Interviewer: The target is 4a-hydroxytetrahydrobiopterin dehydratase from Dothideomycetes.

Target sequence: MQPKIATGEDENKVKSELEELVSSGWQLDKNEVQVAKTYHLASYRNVKFLSLEIMSRSQLKNHHPVLTTTVSSVTVHWTTHNPPGLTEKDTLMAKYCDNVAEIIGTVDPEESKKCGSAQSQI

Starting nanobody, numbered sequentially along the chain: QVQLVESGGALVQPGGSLRLSCAASGFISGIRAIRWYRQAPGKEREWVAGMLHKTGQTSYEDSVKGRFTISRDDARNTVYLQMNSLKPEDTAVYYCNVRARRNYWGQGTQVTVSS

Backbone model:
Amino acid sequence: MQPKIATGEDENKVKSELEELVSSGWQLDKNEVQVAKTYHLASYRNVKFLSLEIMSRSQLKNHHPVLTTTVSSVTVHWTTHNPPGLTEKDTLMAKYCDNVAEIIGTVDPEESKKCGSAQSQI
Amino acid sequence: QVQLVESGGALVQPGGSLRLSCAASGFISGIRAIRWYRQAPGKEREWVAGMLHKTGQTSYEDSVKGRFTISRDDARNTVYLQMNSLKPEDTAVYYCNVRARRNYWGQGTQVTVSS
């Protein structure tokens, strides 16, 4: 993995944080300047809740993602434009997304496509 | 074979309060999150509140914010949901969920809010 880390960052720290994120399902883009992850949710209500939590935190931290939603999923992209590259802002916000998704609960992609988005009883 | 058992569900008047409990019968290692869900008749089970185990960070669905509070007592191996200012639309079976390597679910406790 060879991420393009922005000027002025602690490169070893950001690299270590990115390795943790990749192990939790985040992927570097082809230009190695952003990370992205897709969460699958049991219902559109959960898609809405996850998206709103991410947007509220983004406003608080003045650092904004690209969000793409479907009826059953949220895709989040993090990068920094000034200075360009990956920063600790990106890794911290990515960790925040993982934490909120864990609090709400995610499902496997197969489960998110079921009619009605029912939760497992087991 | 750890079991989760919810209790505290009751019939209450609108504006009332209830405290739900969820007790585990044994040890669950590697807890990641603790959650409450509810299911009204004819509807899908929906997430209500949750807590990240390591940090205690909480989140609530919009209709219960400010009225419901999730908490835990690690010494008693118990999770709580304090429900205040109850409304008829809060009527549902409430389920406790513990996420570790797998999901543990309780059997549910009925909350009915009606005048």
């Amino acid at each position: 993995m060879q991420p393009k880390i922005a000027t002025g960052e602690d490169e070893n720290k950001v690299k270590s944080e990115l390795e943790e994120l990749v192990s939790s399902g985040w992927q570097l883009d082809k230009n190695e300047v952003q990370v992205a992850k897709t969460y699958h949710l049991a219902s559109y209500r959960n898609v809405k809740f996850l998206s709103l939590e991410i947007m509220s935190r983004s406003q608080l931290k003045n650092h904004h993602p690209v969000l793409t939603t479907t009826v059953s999923s949220v895709t989040v992209h993090w990068t920094t434009h000034n200075p360009p590259g990956l920063t600790e802002k990106d890794t911290l916000m990515a960790k925040y997304c993982d934490n909120v998704a864990e609090i709400i609960g995610t499902v496997d992609p197969e489960e998110s496509k079921k009619c009605g988005s029912a939760q497992s009883q087991i | 074979q750890v079991q989760l058992v919810e209790s505290g569900g009751a019939l209450v008047q609108p504006g009332g309060s209830l405290r739900l409990s969820c007790a585990a019968s044994g040890f669950i290692s590697g807890i990641r999150a603790i959650r409450w869900y509810r299911q009204a008749p004819g509807k899908e089970r929906e997430w209500v509140a949750g807590m990240l185990h390591k940090t205690g960070q909480t989140s609530y669905e919009d209709s219960v914010k400010g009225r419901f509070t999730i908490s835990r007592d690690d010494a008693r191996n118990t999770v709580y949901l304090q429900m205040n200012s109850l409304k008829p639309e809060d009527t549902a079976v409430y389920y406790c969920n513990v996420r570790a390597r797998r999901n543990y679910w309780g059997q549910g406790t009925q909350v009915t809010v009606s005048s």

Designer: Everything said here about structures and binding comes from computational prediction, not measurement.

Interviewer: What do the nanobody substitutions A33V and R35Y do in the first trial?

Designer: Predicted affinity decreases sharply. In the starting binder's CDR1, A33 rests against target E102, while R35 forms a salt bridge with E102 and hydrogen bonds to the backbone of target E102 and I103. Tyrosine lacks arginine's charge, which may matter, but the variant has no reliable binding pose to inspect. The start remains the current lead.

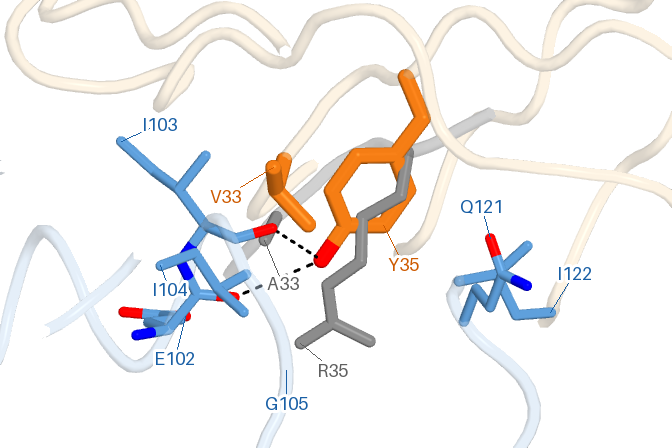
R35Y and A33V beside target E102, I103 and I104, with old side chains gray, new ones orange and target residues blue. Only one of the repeated predictions is pictured each time, with dashes for its possible hydrogen bonds; the text counts only contacts that most of the models share.

Interviewer: What about A33R with S59R?

Designer: Computed binding goes down, and the nanobody docks differently. Its R33 leaves target E102 for salt bridges with D108, E110 and E111. In CDR2, S59 had a hydrogen bond to target E53; R59 instead bonds to the backbone of Q119 and lies against I122. The added positive charge may favor that acidic stretch over the original site.

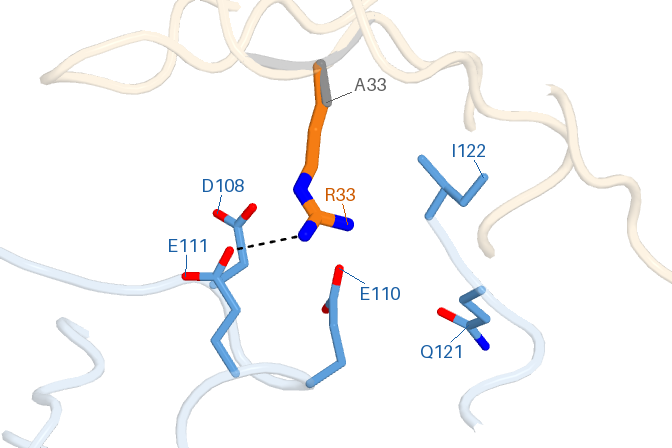
A33R near target D108, E110 and E111, with the old binder laid onto the new pose.

Interviewer: And A33L with G50S?

Designer: This is a much poorer predicted binder, with no dependable pose. Binder A33 sits against target E102, and G50 in CDR2 only grazes target I103. Both substitutions add bulk where room may be limited, though either could be responsible.

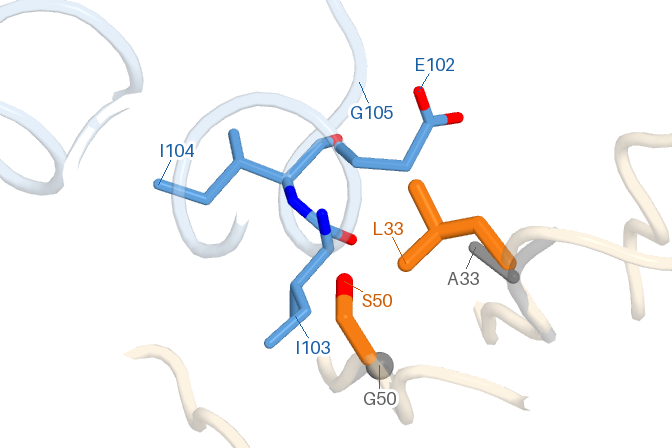
A33L and G50S laid onto the earlier pose, near target E102 and I103.

Interviewer: How does R35Y fare alongside L52V?

Designer: Predicted affinity is far lower, and no convincing complex emerges. Besides giving up the binder's R35, this shortens L52, a CDR2 residue that nestles against target N99, E102 and I103. Valine is also hydrophobic but may not reach as far.

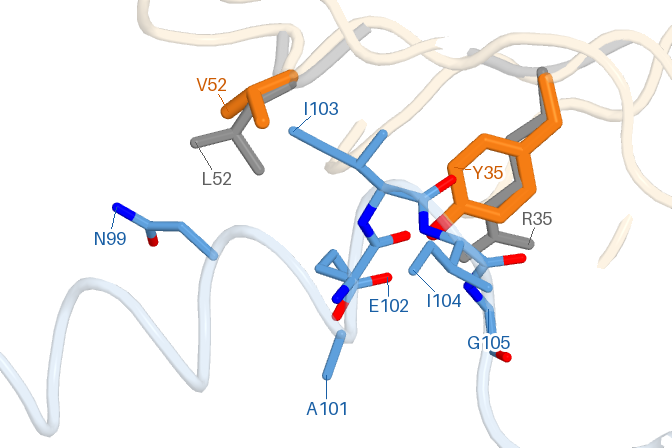
R35Y and L52V on the earlier pose, with target N99, E102 and I103.

Interviewer: What happens with R32K and G50T?

Designer: Computed binding drops steeply. Binder R32, in CDR1, lies against target E102 and forms a salt bridge with it. Lysine keeps the charge but loses the flat guanidinium group, while threonine adds a branched side chain near target I103. Without a trustworthy pose, I cannot separate their effects.

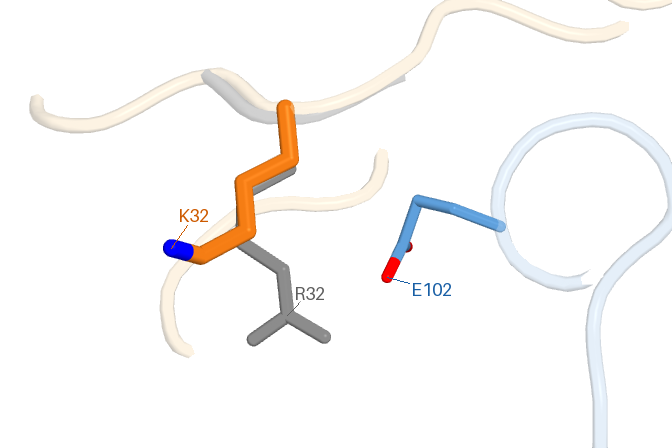
R32K on the earlier pose, beside target E102.

Interviewer: Suppose the binder takes R32Y and R35K.

Designer: It is expected to be a much weaker binder, and its placement becomes uncertain. Both arginines that pair with target E102 are gone. Tyrosine is neutral, and lysine, though positive, cannot spread hydrogen bonds across a backbone as arginine can. Charge at position 35 alone does not sustain this variant.

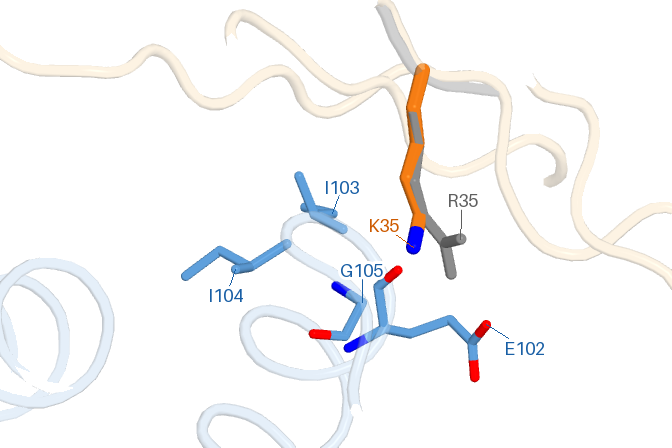
R35K on the earlier pose, near target E102, I103 and I104.

Interviewer: What comes of G50R with M51F?

Designer: Predicted affinity falls a long way. These neighboring CDR2 residues originally make only glancing contact with target I103. The variant finds no clear pose; the larger side chains might crowd the interface or disturb the nanobody's own packing.

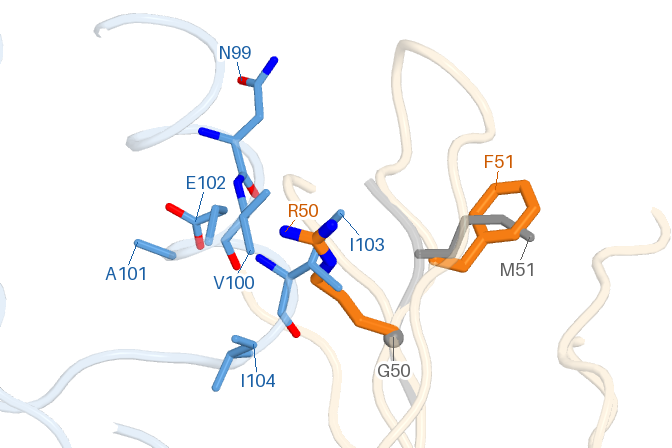
G50R and M51F on the earlier pose, near target N99 through I104.

Interviewer: And R32F with A33V?

Designer: The result is a far poorer predicted binder, again without a reliable pose. Both binder positions originally touch target E102. Phenylalanine cannot replace the salt bridge from R32, which is a plausible cost, although the valine's share is unknown.

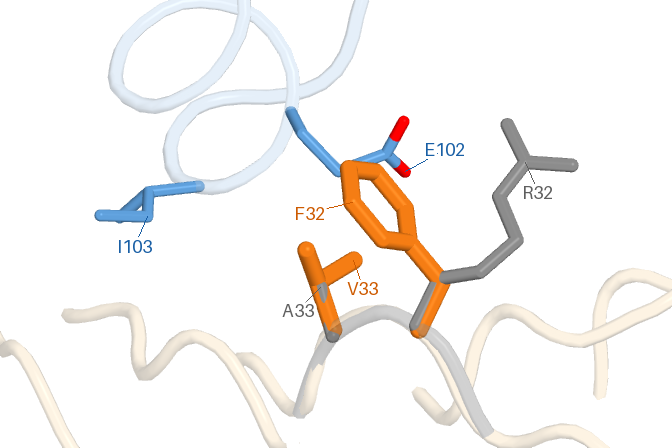
R32F and A33V on the earlier pose, beside target E102 and I103.

Interviewer: What do G50P and N103D do to the nanobody?

Designer: Computed binding goes down heavily, and the docking is unresolved. The binder's N103, in CDR3, has no persistent target contact to lose. Its G50 just brushes target I103, and proline there could strain a backbone that glycine leaves flexible. That remains an inference.

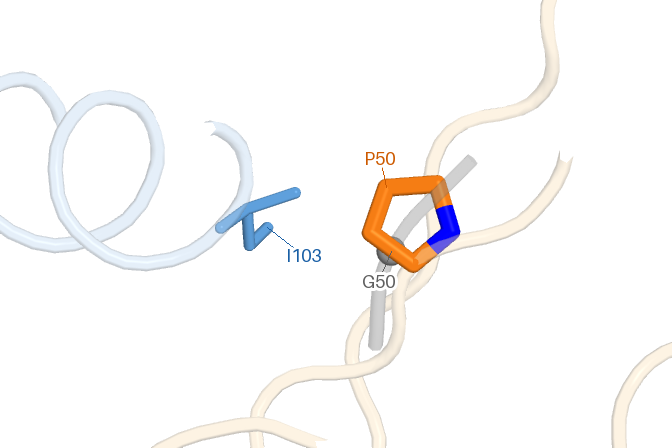
G50P beside target I103.

Interviewer: How about A33Y with S59M?

Designer: Predicted affinity is much lower, with no credible pose. Tyrosine puts a large ring where the binder's small A33 meets target E102, and methionine removes the hydroxyl that S59 offers target E53. Crowding and the missing hydrogen bond could both contribute.

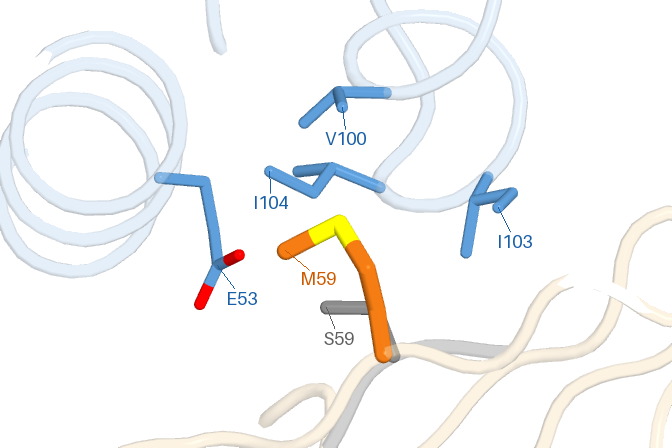
S59M near target E53, V100 and I103.

Interviewer: What follows from A33V with Q57M?

Designer: Predicted affinity increases, and this becomes the current lead. Binder V33 keeps alanine's contact with target E102 and also reaches I103. In CDR2, Q57 touched target I103, whereas M57 lies across Y96, N99 and I103. Elsewhere, binder R32 stops packing against E102, R35 loses its salt bridge while keeping its backbone bonds, and Y37 loses a hydrogen bond to the backbone of target I104.

Broader hydrophobic packing seems to outweigh those losses, though neither substitution earns the credit alone. Since valine is tolerated here, its earlier pairings more likely suffered from losing R35 or R32.

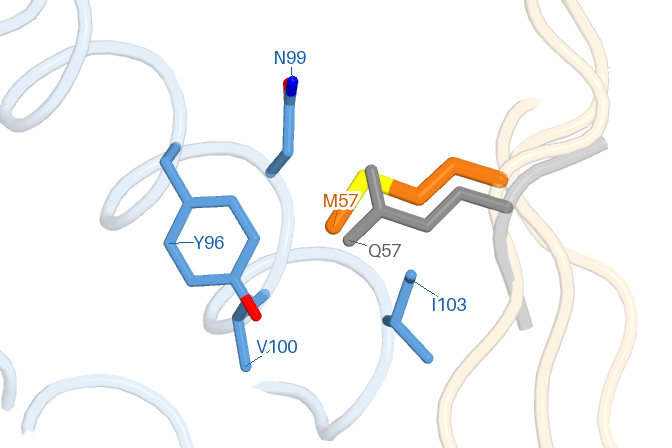
Q57M with target Y96, N99, V100 and I103.

Interviewer: Building on that lead, what do R35F and M57I give?

Designer: A much weaker predicted binder, whose pose cannot be trusted. Phenylalanine cannot make the hydrogen bonds from binder R35 to the backbone of target E102 and I103. Isoleucine, shorter and more branched than methionine, may also fit less well across target Y96, N99 and I103.

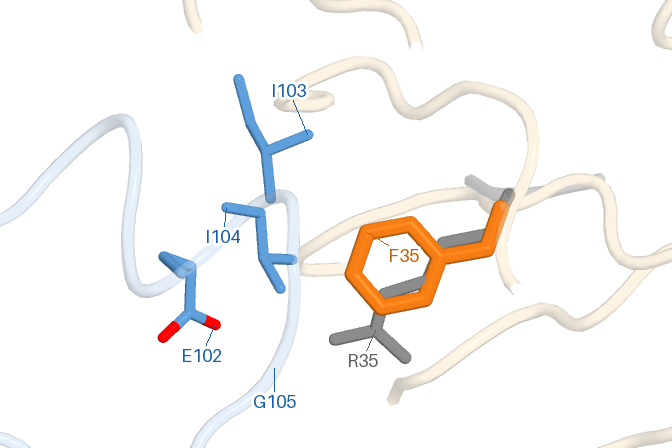
R35F on the earlier pose, near target E102, I103 and I104.

Interviewer: What about S29P and R99E in the binder?

Designer: Computed binding goes up, so both join V33 and M57 in the current lead. Neither position 29 in CDR1 nor 99 in CDR3 touches the target consistently, before or after, and the framework's W47 even loses contact with target I103. The contacts do not explain the gain. Proline might stiffen CDR1, or the charge reversal might help indirectly.

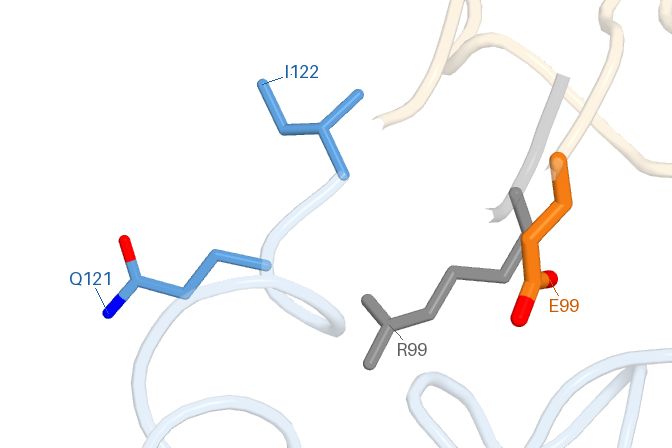
Binder R99E with target Q121 and I122.

Interviewer: How does that lead respond to V33A and M57E?

Designer: Its predicted affinity decreases greatly. Binder A33 only skims target E102 and no longer packs against I103. E57 keeps target I103 and hydrogen bonds to N99, but loses Y96. Binder R35 gains contact with target I104, yet S59 loses its bond to target E53, and binder D62 comes close to that same negative charge. Thinner hydrophobic packing and repulsion probably both hurt.

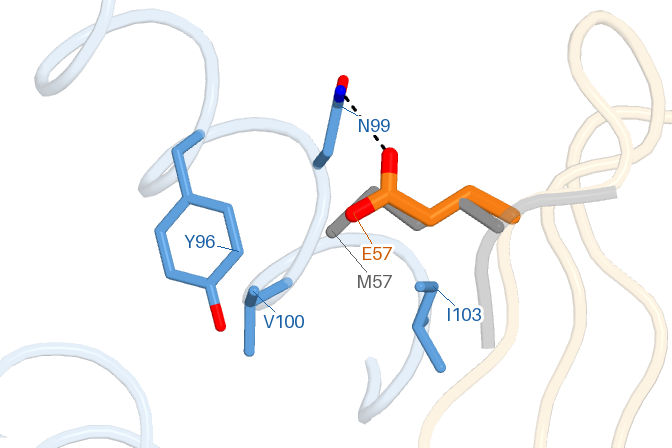
M57E with target Y96, N99, V100 and I103.

Interviewer: And R35L with S59G?

Designer: Computed binding is far weaker, and no firm pose appears. Leucine cannot reproduce the bonds from binder R35 to the target backbone. Glycine removes the S59 side chain, which in the current lead both bonds to target E53 and rests on I103. Either loss could matter.

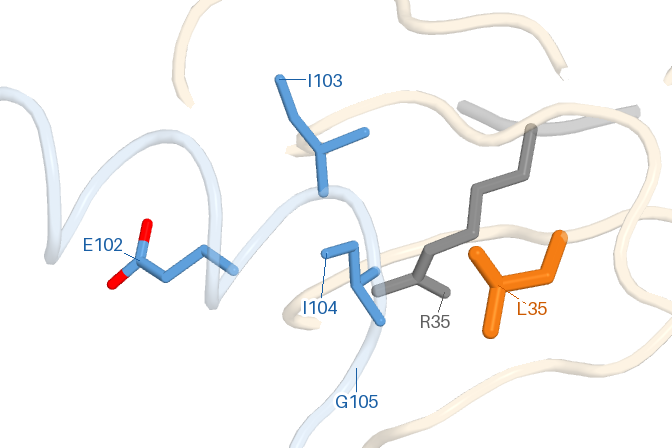
R35L near target E102, I103 and I104.

Interviewer: What is the effect of M57Y with S59D?

Designer: Predicted affinity drops substantially, and the pose shifts. Binder Y57 touches the same target residues as methionine: Y96, N99 and I103. D59 bonds to target Y96 but sets a negative charge beside E53, serine's former partner. In the framework, E46 stops packing on target R45, and W47 trades target I104 for I103. Repulsion is a likely cause, though the tyrosine's bulk may contribute.

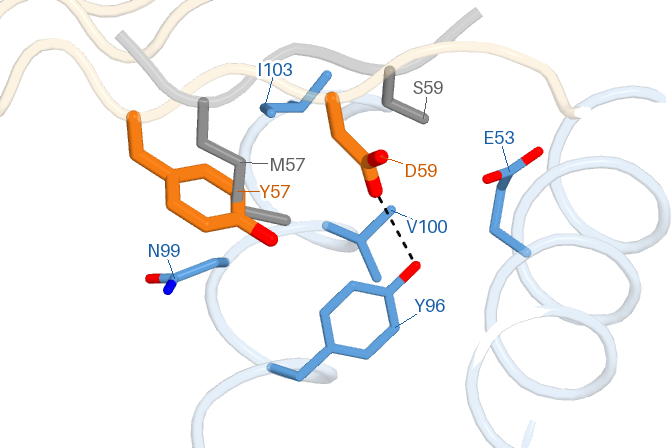
M57Y and S59D with target E53, Y96, N99 and I103.

Interviewer: What about G50M with S59N?

Designer: This is expected to be a far weaker binder, with no settled pose. Methionine adds a long side chain where binder G50 scarcely meets target I103. Asparagine can still hydrogen bond, but may not match the fit of S59 between target E53 and I103.

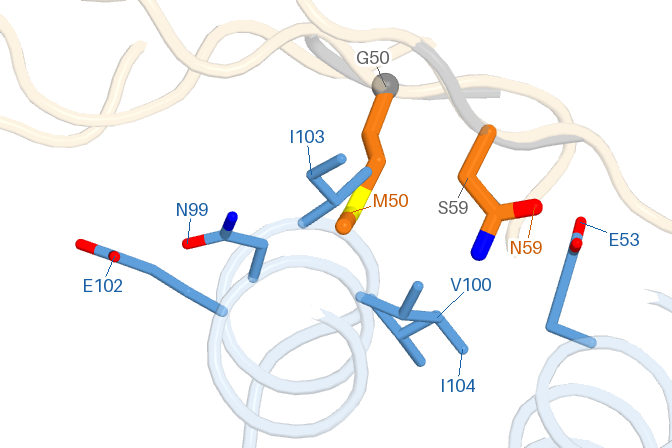
S59N and G50M on the earlier pose, near target E53 and I103.

Interviewer: And R35Q with G50D?

Designer: Computed binding falls sharply, leaving no reliable pose. Glutamine donates hydrogen bonds, but is neutral and shorter than binder R35, so it may miss the backbone of target E102 and I103. Aspartate at 50 would put charge beside the hydrophobic I103.

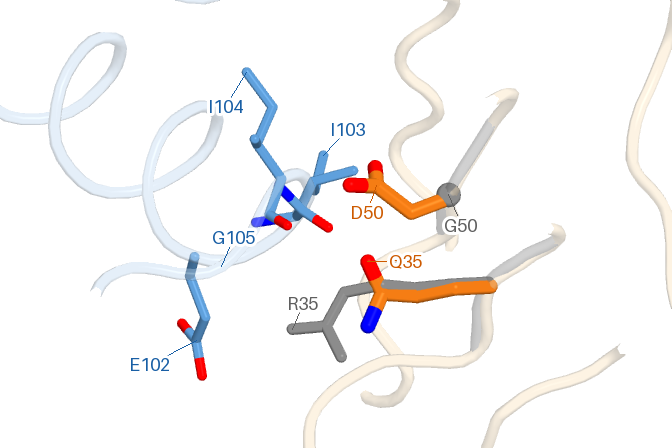
R35Q and G50D on the earlier pose, near target E102, I103 and I104.

Interviewer: Which design comes out best overall?

Designer: The one carrying S29P, A33V, Q57M and R99E. Its predicted affinity is far higher than the start's, and its interface is modelled with confidence.

Final sequence: QVQLVESGGALVQPGGSLRLSCAASGFIPGIRVIRWYRQAPGKEREWVAGMLHKTGMTSYEDSVKGRFTISRDDARNTVYLQMNSLKPEDTAVYYCNVEARRNYWGQGTQVTVSS

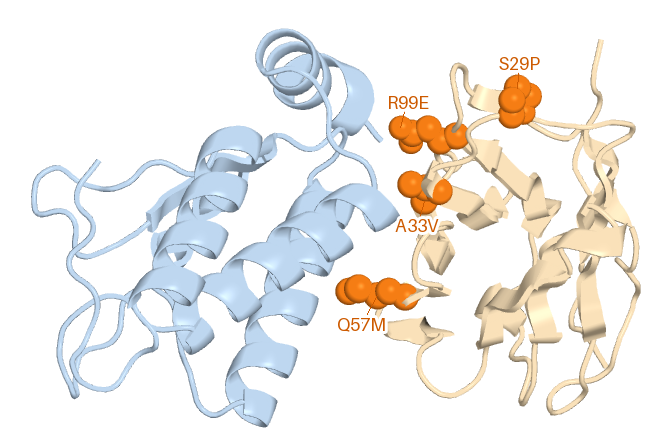
The final complex, with the target pale blue, the binder pale orange and side chains that differ from the start as orange spheres.

Interviewer: So what does this target want from a binder?

Designer: The predictions favor hydrophobic cover around target I103, supplied by binder V33, L52 and M57, with the methionine extending to Y96 and N99. They favor arginine at 32 for a salt bridge to target E102, arginine at 35 for the backbone of E102 and I103, and serine at 59 for E53. The framework, which no trial alters, carries the rest: W47 lies on target F49 and I104, E46 and E61 pair with target R45, D62 with K48, and K65 with E53. Proline at 29 and glutamate at 99 are favored together, for unclear reasons.

The predictions argue against replacing either arginine or G50, putting large side chains at 33, or introducing acidic residues at 57 or 59. Since substitutions come in pairs, these cautions are inferences, best supported at 35 and 50, where many different replacements all accompany a large loss in predicted binding.